Designing an antibody against an Algoriphagus MoaD/ThiS family protein

The target is a MoaD/ThiS family protein from Algoriphagus: MPHTIHIKAFGMVAETIGSDSLEMENPGSSEALKQQLFKQFPGLKSMKFSLALDKKMIQSDTDISQGKEIALLPPFSGG

The starting antibody Fv has a heavy chain (HC) and a light chain (LC), each numbered sequentially: VH: EVQLQQSGPELVKPGASVKVSCKASGYNFTDHYLYWVKQNHGESLEWIAYIDPEDGEVFYNQKFQGKATVTLDKSSSTAFMHLNSLTSEDSAVYYCARRELEDSFWGQGTLVTVSA VL: QAVVTQESALTTSPGETVTLTCRSSTGVSLSGYEVNWVQEKPDHLFSGLIGVLDVRYPGVPARFSGSLTGDKAVLTITGAQTEDEAIYFCALTYSFPTVFGGGTKLTVL

Co-folded model of the target and the binder:
Amino acid sequence: MPHTIHIKAFGMVAETIGSDSLEMENPGSSEALKQQLFKQFPGLKSMKFSLALDKKMIQSDTDISQGKEIALLPPFSGG
Amino acid sequence: EVQLQQSGPELVKPGASVKVSCKASGYNFTDHYLYWVKQNHGESLEWIAYIDPEDGEVFYNQKFQGKATVTLDKSSSTAFMHLNSLTSEDSAVYYCARRELEDSFWGQGTLVTVSA
Amino acid sequence: QAVVTQESALTTSPGETVTLTCRSSTGVSLSGYEVNWVQEKPDHLFSGLIGVLDVRYPGVPARFSGSLTGDKAVLTITGAQTEDEAIYFCALTYSFPTVFGGGTKLTVL
């Protein structure tokens, strides 16, 4: 089966990506996903943002192979 | 259990200053932004500022630049908001709040009344 | 800069479905905005209801749901109850500061 994951983005992160949503191949880990995002959208490298996997914050490299959605949340998120 | 405990009500004269405190408990104080909100008599809400307690950096709503100063004391897990040069327009209930993706916590509010 | 508007008051009855709206005053899309809903009950009792990604906060009844489409965010109460009588604020964030709507006073009769 195809291994895709939905990316949701907010604020300046969405602006840098040029969209508030996109689909990406799921590389299985959150760190690998971040590197894919940095390659495709170099402007993200200089930005601070957090990741949420299926609506739960993740703090470190996390297995996302069964995940459906990653949200990219700016540091002001929730304010 | 997360709690945000604010200081008690203040009755002050125009031109004076007031300092409202917000003591956090039940979590690691430096892990979460803390927000300040004003509730006006007409029930409208305005964000004043938020602070990153890790490094003390404060981000102000431009409307409150020069009116409000936010500080913190990591050792007591307490945030403070100082309001200067008070006028009747500053009479309001002031809240601190911690809001995250998965939960939201509000202080009980501090009534500030500016009366001659 | 964006000012958001909410209905000032709405009246509903127990068991009815009611929708509260929060609309951009300029009509621009709210795509990429974080939307949050907050409930105020008597004596300044504030509780978060709906957070980013339309997540219901712990303890919030399943009858509350949020959505965002185009230039508006919507809070839906499916099967309103008398205890839902309250003031409801939306809060929209793109960058600082977050912008609150003016609040909707919901009466349940």

All structures and binding changes described here are computational predictions that no measurement has confirmed.

What does HC Leu101Gly, in CDR-H3, do to the starting design?

Result: The modelled interaction gets weaker. Leucine lies against target Lys55, Lys56 and Met57, whereas the glycine mutant cannot be placed reliably. Removing the side chain probably costs hydrophobic contact and may loosen the loop.

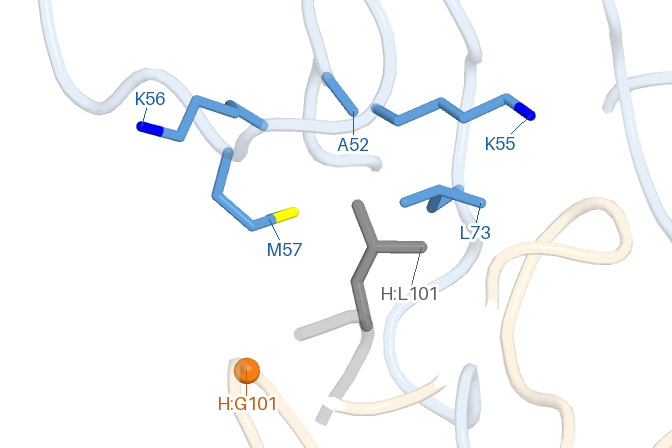
HC Leu101Gly is overlaid on the earlier pose near target Lys55, Lys56 and Met57, with the old side chain gray, the new orange and the target blue. The close-ups each come from a single predicted structure, whose polar contacts are dashed; a bond that most other predictions lack is treated as absent in the text.

How do HC Tyr35Ile in CDR-H1 and HC Arg99Lys in CDR-H3 fare together?

Result: Predicted binding is essentially unchanged. Tyr35 hydrogen-bonds to the backbone of target Gly79, while isoleucine makes no lasting contact. Arg99 only grazes target Gly78 and Gly79, and lysine settles against Gly79. These changes may be minor or may offset each other. The starting design remains the running best.

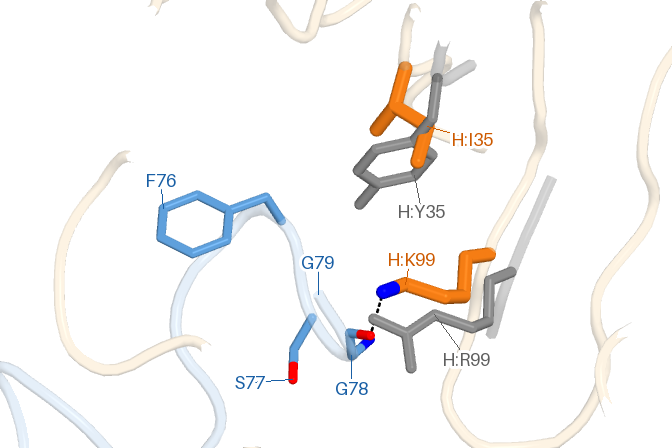
HC Tyr35Ile and Arg99Lys are shown with target Phe76 through Gly79.

What if HC Arg99Lys is paired with LC Val52Tyr, in CDR-L2?

Result: This mutant comes out far behind in the prediction, with no dependable pose. The original valine rests on target Phe10, where a bulky tyrosine may not fit. Lys99 was tolerated in the previous pair, which casts suspicion on the tyrosine, though neither mutation is tested alone.

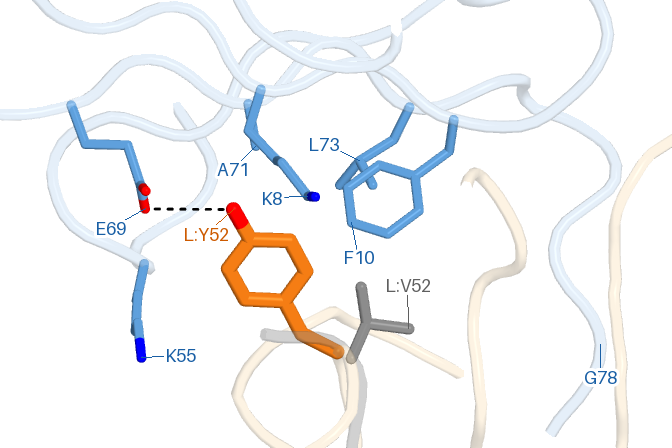
LC Val52Tyr is shown with target Lys8, Phe10, Lys55 and Ala71.

What happens with HC Tyr35Phe alone?

Result: The prediction shows no real change in binding. Without the hydroxyl, the hydrogen bond to target Gly79 disappears, but the ring still contacts that residue. The bond appears dispensable, and the running best stays as it is.

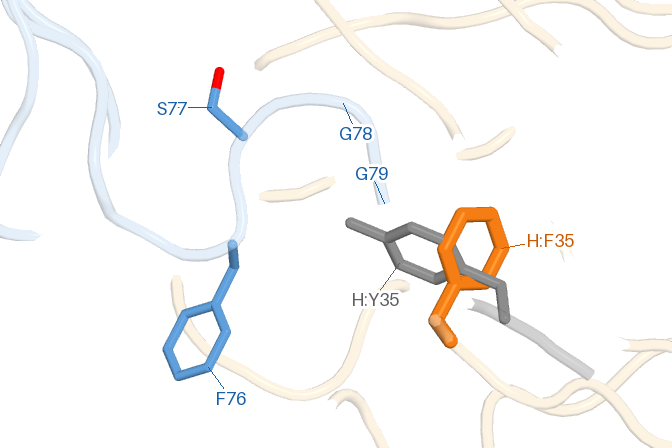
HC Tyr35Phe is shown with target Phe76 through Gly79.

How does LC Gly32Leu, in CDR-L1, compare?

Result: The modelled interaction stays about level, and the mutation is not kept. Leucine preserves the glycine's backbone hydrogen bond with target Gly11 and adds contact with target Ala14 and Asp20. However, neighboring LC Ser31 loses its hydrogen bond to Asp20, which may cancel the gain.

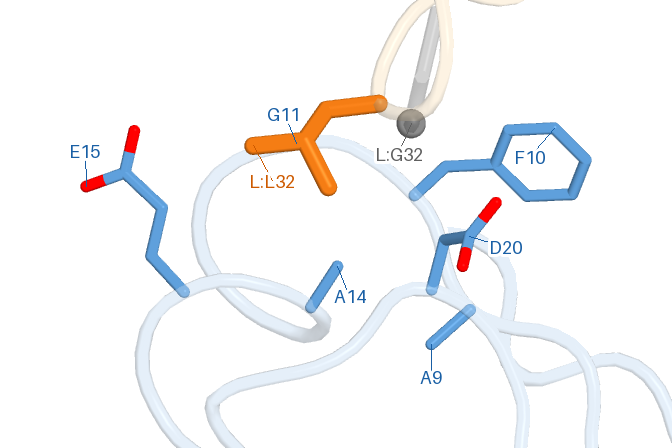
LC Gly32Leu is shown with target Gly11, Ala14 and Asp20.

What is the effect of LC Thr93His, in CDR-L3?

Result: The mutation is predicted to impair binding. Threonine just brushes target Phe76, and with histidine the model finds no convincing placement. The larger ring may crowd the space around Phe76, but there are no reliable contacts to confirm this.

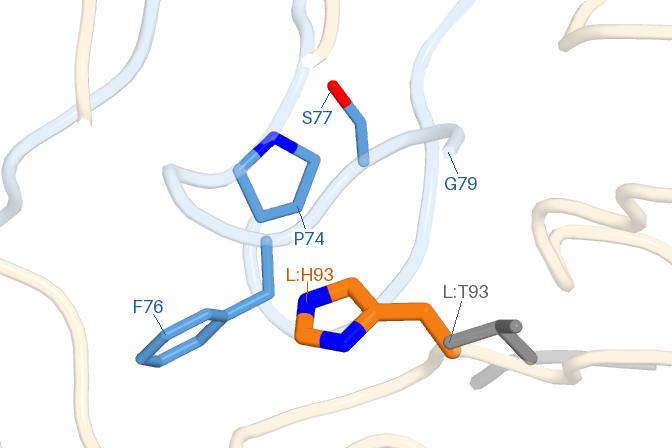
LC Thr93His is shown with target Pro74, Phe76 and Ser77.

Back at LC position 32, what does Gly32Ser do?

Result: The modelled interaction gets stronger, and this mutant becomes the running best. Serine keeps the backbone bond with target Gly11 and reaches target Asp20 without, as leucine did, costing LC Ser31 its bond there. Ser31 also gains a backbone hydrogen bond to target Lys8, and HC Tyr35 meets target Phe76, although LC Leu53 leaves target Lys8 and Ala71. A small polar side chain seems to suit this spot beside an acidic residue.

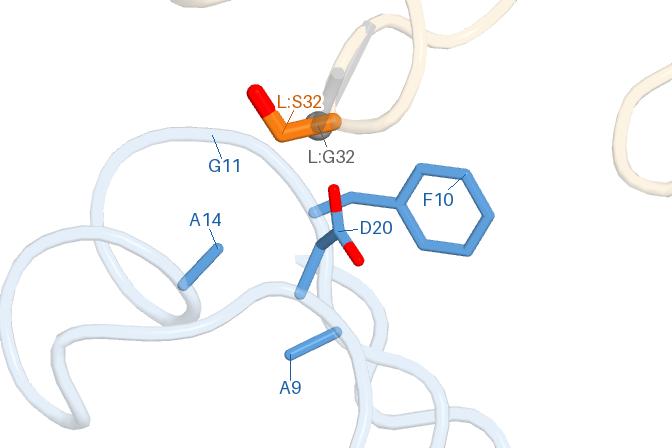
LC Gly32Ser is shown with target Gly11, Ala14 and Asp20.

On this new background, how do HC Leu101Tyr and LC Ser32Glu fare?

Result: Predicted binding is reduced. Tyrosine retains target Lys55 and Met57, but gives up Lys56 while reaching Ala52 and Leu73. Glutamate keeps the bond with target Gly11 and touches Ala14 as well as Asp20. Repulsion from Asp20 or a poorly fitting ring could each be responsible.

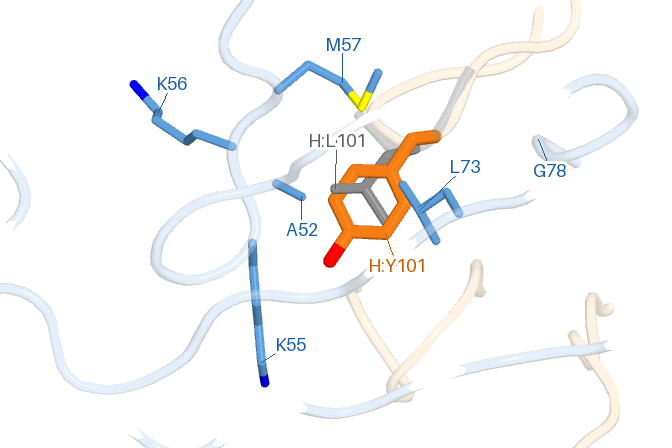
HC Leu101Tyr is shown with target Ala52, Lys55, Lys56, Met57 and Leu73.

What about HC Asp52Asn, in CDR-H2, with LC Thr93Ala?

Result: The pair comes out behind in the prediction. Asp52 has a faint contact with target Lys48 that neutral asparagine lacks, so a charge attraction may be lost. Alanine touches target Phe76, as Thr93 does in the running best. HC Tyr50 gains a hydrogen bond to the Phe76 backbone, but HC Leu101 and Glu102 both lose contact with target Lys56. Neither mutation can be singled out.

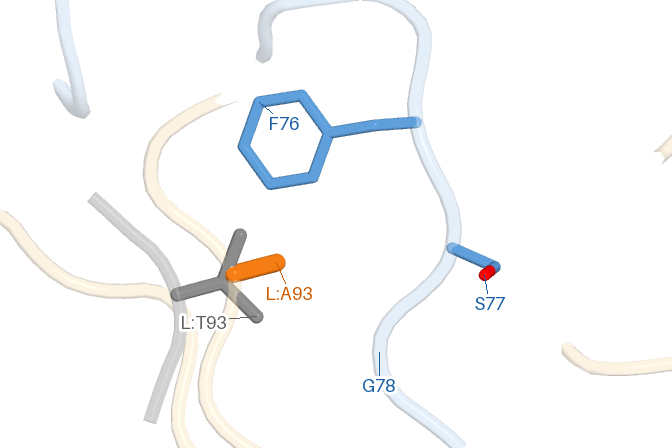
LC Thr93Ala is shown with target Phe76, Ser77 and Gly78.

How does the design respond to LC Glu34Pro, in CDR-L1?

Result: The modelled interaction gets much weaker. Glutamate lies against target Phe10 and Ser77 and hydrogen-bonds to Ser77. Proline touches Phe10 and Pro74 but cannot make that bond, and it may also distort the strand. New contacts form with target Ala71, Gly78 and Gly79, yet HC Tyr33 leaves target Pro75, HC Leu101 leaves target Lys55, and LC Ser31 loses its bond to target Lys8.

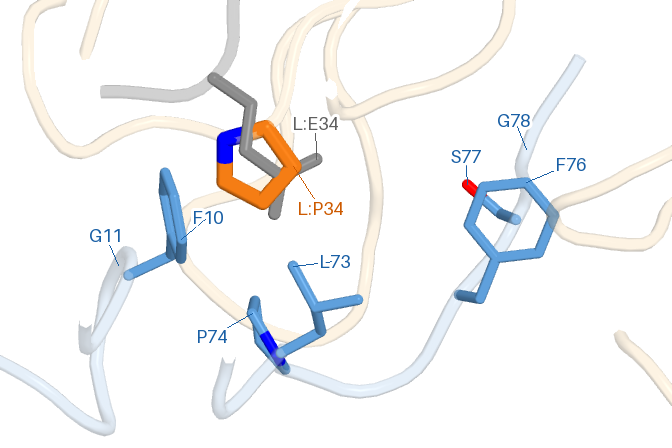
LC Glu34Pro is shown with target Phe10, Pro74 and Ser77.

What follows from LC Phe96Leu, in CDR-L3?

Result: Predicted binding is improved, and Leu96 joins Ser32 in the running best. Both old and new side chains contact target Phe76, and HC Tyr35 actually stops packing against it. The contacts do not explain the gain, though a smaller hydrophobic neighbor may leave Phe76 more room.

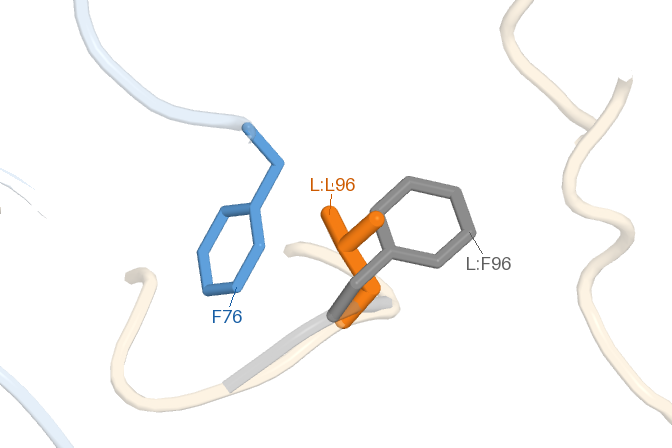
LC Phe96Leu is shown with target Phe76.

What does HC Thr30Ile, in CDR-H1, do?

Result: Predicted binding is about the same, so threonine stays. Neither side chain has a persistent contact with the target, which probably leaves the added hydrophobic surface unused.

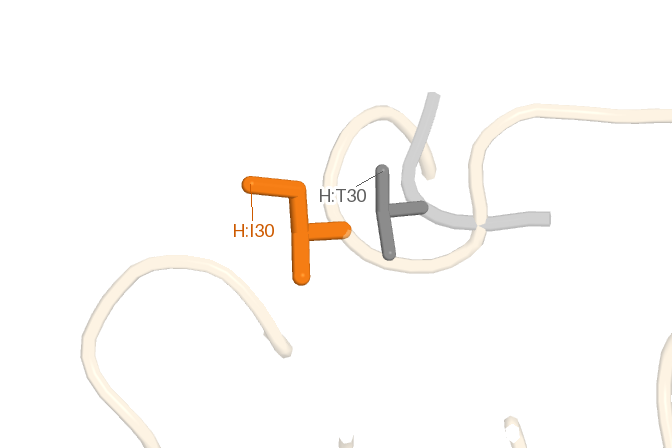
HC Thr30Ile is shown, with no target residue near enough to draw.

And what of HC Tyr35Ser?

Result: This mutant falls behind in the prediction. By now Tyr35 hydrogen-bonds to the backbone of target Phe76. Serine makes no stable contact, and HC Leu101 loses target Lys55 and Lys56. Isoleucine also lacked contact but was tolerated in an earlier pair, as was phenylalanine alone, so bulk that supports the surrounding loops may matter more than the bond.

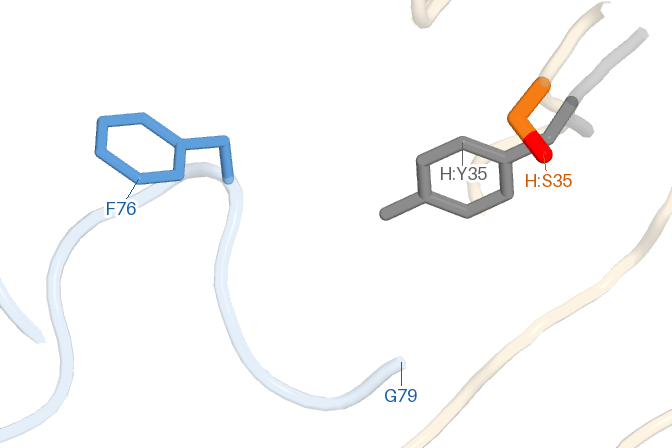
HC Tyr35Ser is shown with target Phe76 and Gly79.

How do LC Tyr33His, in CDR-L1, and LC Thr93Asn act together?

Result: They are predicted to impair binding severely. Their own contacts look much as before, with residue 33 skimming target Phe10 and residue 93 against target Phe76. The losses lie elsewhere: LC Glu34 no longer hydrogen-bonds to target Ser77, nor LC Tyr94 to target Glu15, and HC Glu102 stops packing against target Lys56. Either mutation might shift the loops that position these residues.

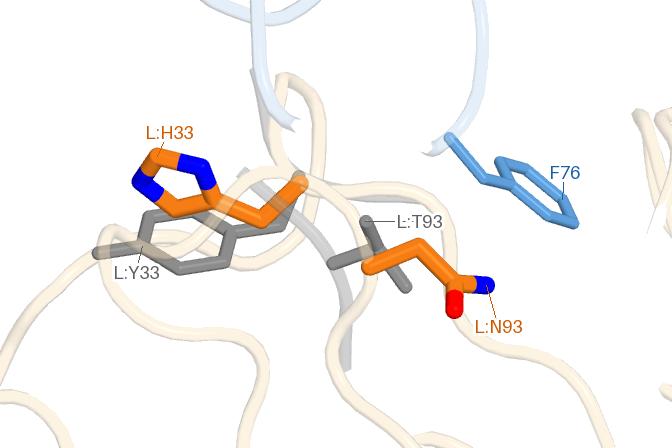
LC Tyr33His and Thr93Asn are shown with target Phe76.

What happens when LC Ser95Asn and LC Pro97Val are combined in CDR-L3?

Result: The mutant comes out ahead in the prediction, and both mutations are kept. Serine only grazes target Phe76, whereas asparagine lies against target Gly11 and Met12 and hydrogen-bonds to the Met12 backbone and to Glu15. An amide suits such partners because it can both donate and accept hydrogen bonds. HC Tyr35 and Arg99 also close onto target Phe76. Neither Pro97 nor Val97 holds a target contact, but replacing proline could reshape the loop, so the credit cannot go to asparagine alone.

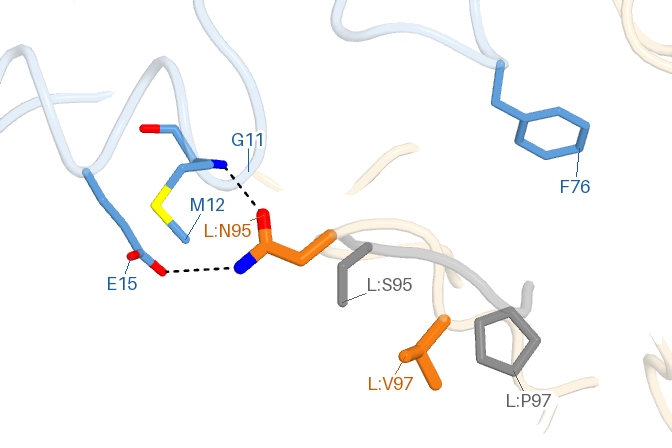
LC Ser95Asn and Pro97Val are shown with target Gly11, Met12, Glu15 and Phe76.

The overall best design carries LC Gly32Ser, Ser95Asn, Phe96Leu and Pro97Val. Its interface is modelled with confidence, and its predicted binding is far stronger than at the start.

Its sequence is: VH: EVQLQQSGPELVKPGASVKVSCKASGYNFTDHYLYWVKQNHGESLEWIAYIDPEDGEVFYNQKFQGKATVTLDKSSSTAFMHLNSLTSEDSAVYYCARRELEDSFWGQGTLVTVSA VL: QAVVTQESALTTSPGETVTLTCRSSTGVSLSSYEVNWVQEKPDHLFSGLIGVLDVRYPGVPARFSGSLTGDKAVLTITGAQTEDEAIYFCALTYNLVTVFGGGTKLTVL

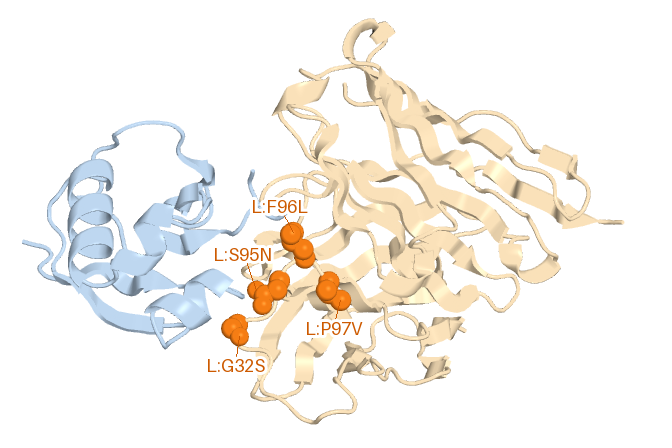
The final complex is shown with the target pale blue, the binder pale orange and the changed side chains as orange spheres.

Around target Phe76, the predictions favor the aromatic rings of HC Tyr33, Tyr35 and Tyr50, together with HC Arg99 and LC Thr93, and leucine over phenylalanine at LC 96. Along target Lys55 to Met57, they favor hydrophobic HC Leu101, with HC Glu102 bonding to the Met57 backbone. Target Phe10 is covered by aliphatic LC Val52 and Leu53 and by LC Glu34, which also bonds to target Ser77. From target Lys8 to Asp20, they favor neutral hydrogen-bonding residues: serines at LC 31 and 32, tyrosine at LC 94, and asparagine at LC 95, tested only with Val97.

The predictions argue against shrinking HC 101 to glycine or HC 35 to serine, and against proline at LC 34 or histidine at LC 93. On the weaker evidence of paired mutations, they also disfavor tyrosine at LC 52 or HC 101, glutamate at LC 32, histidine at LC 33, asparagine at HC 52, and other replacements for LC Thr93.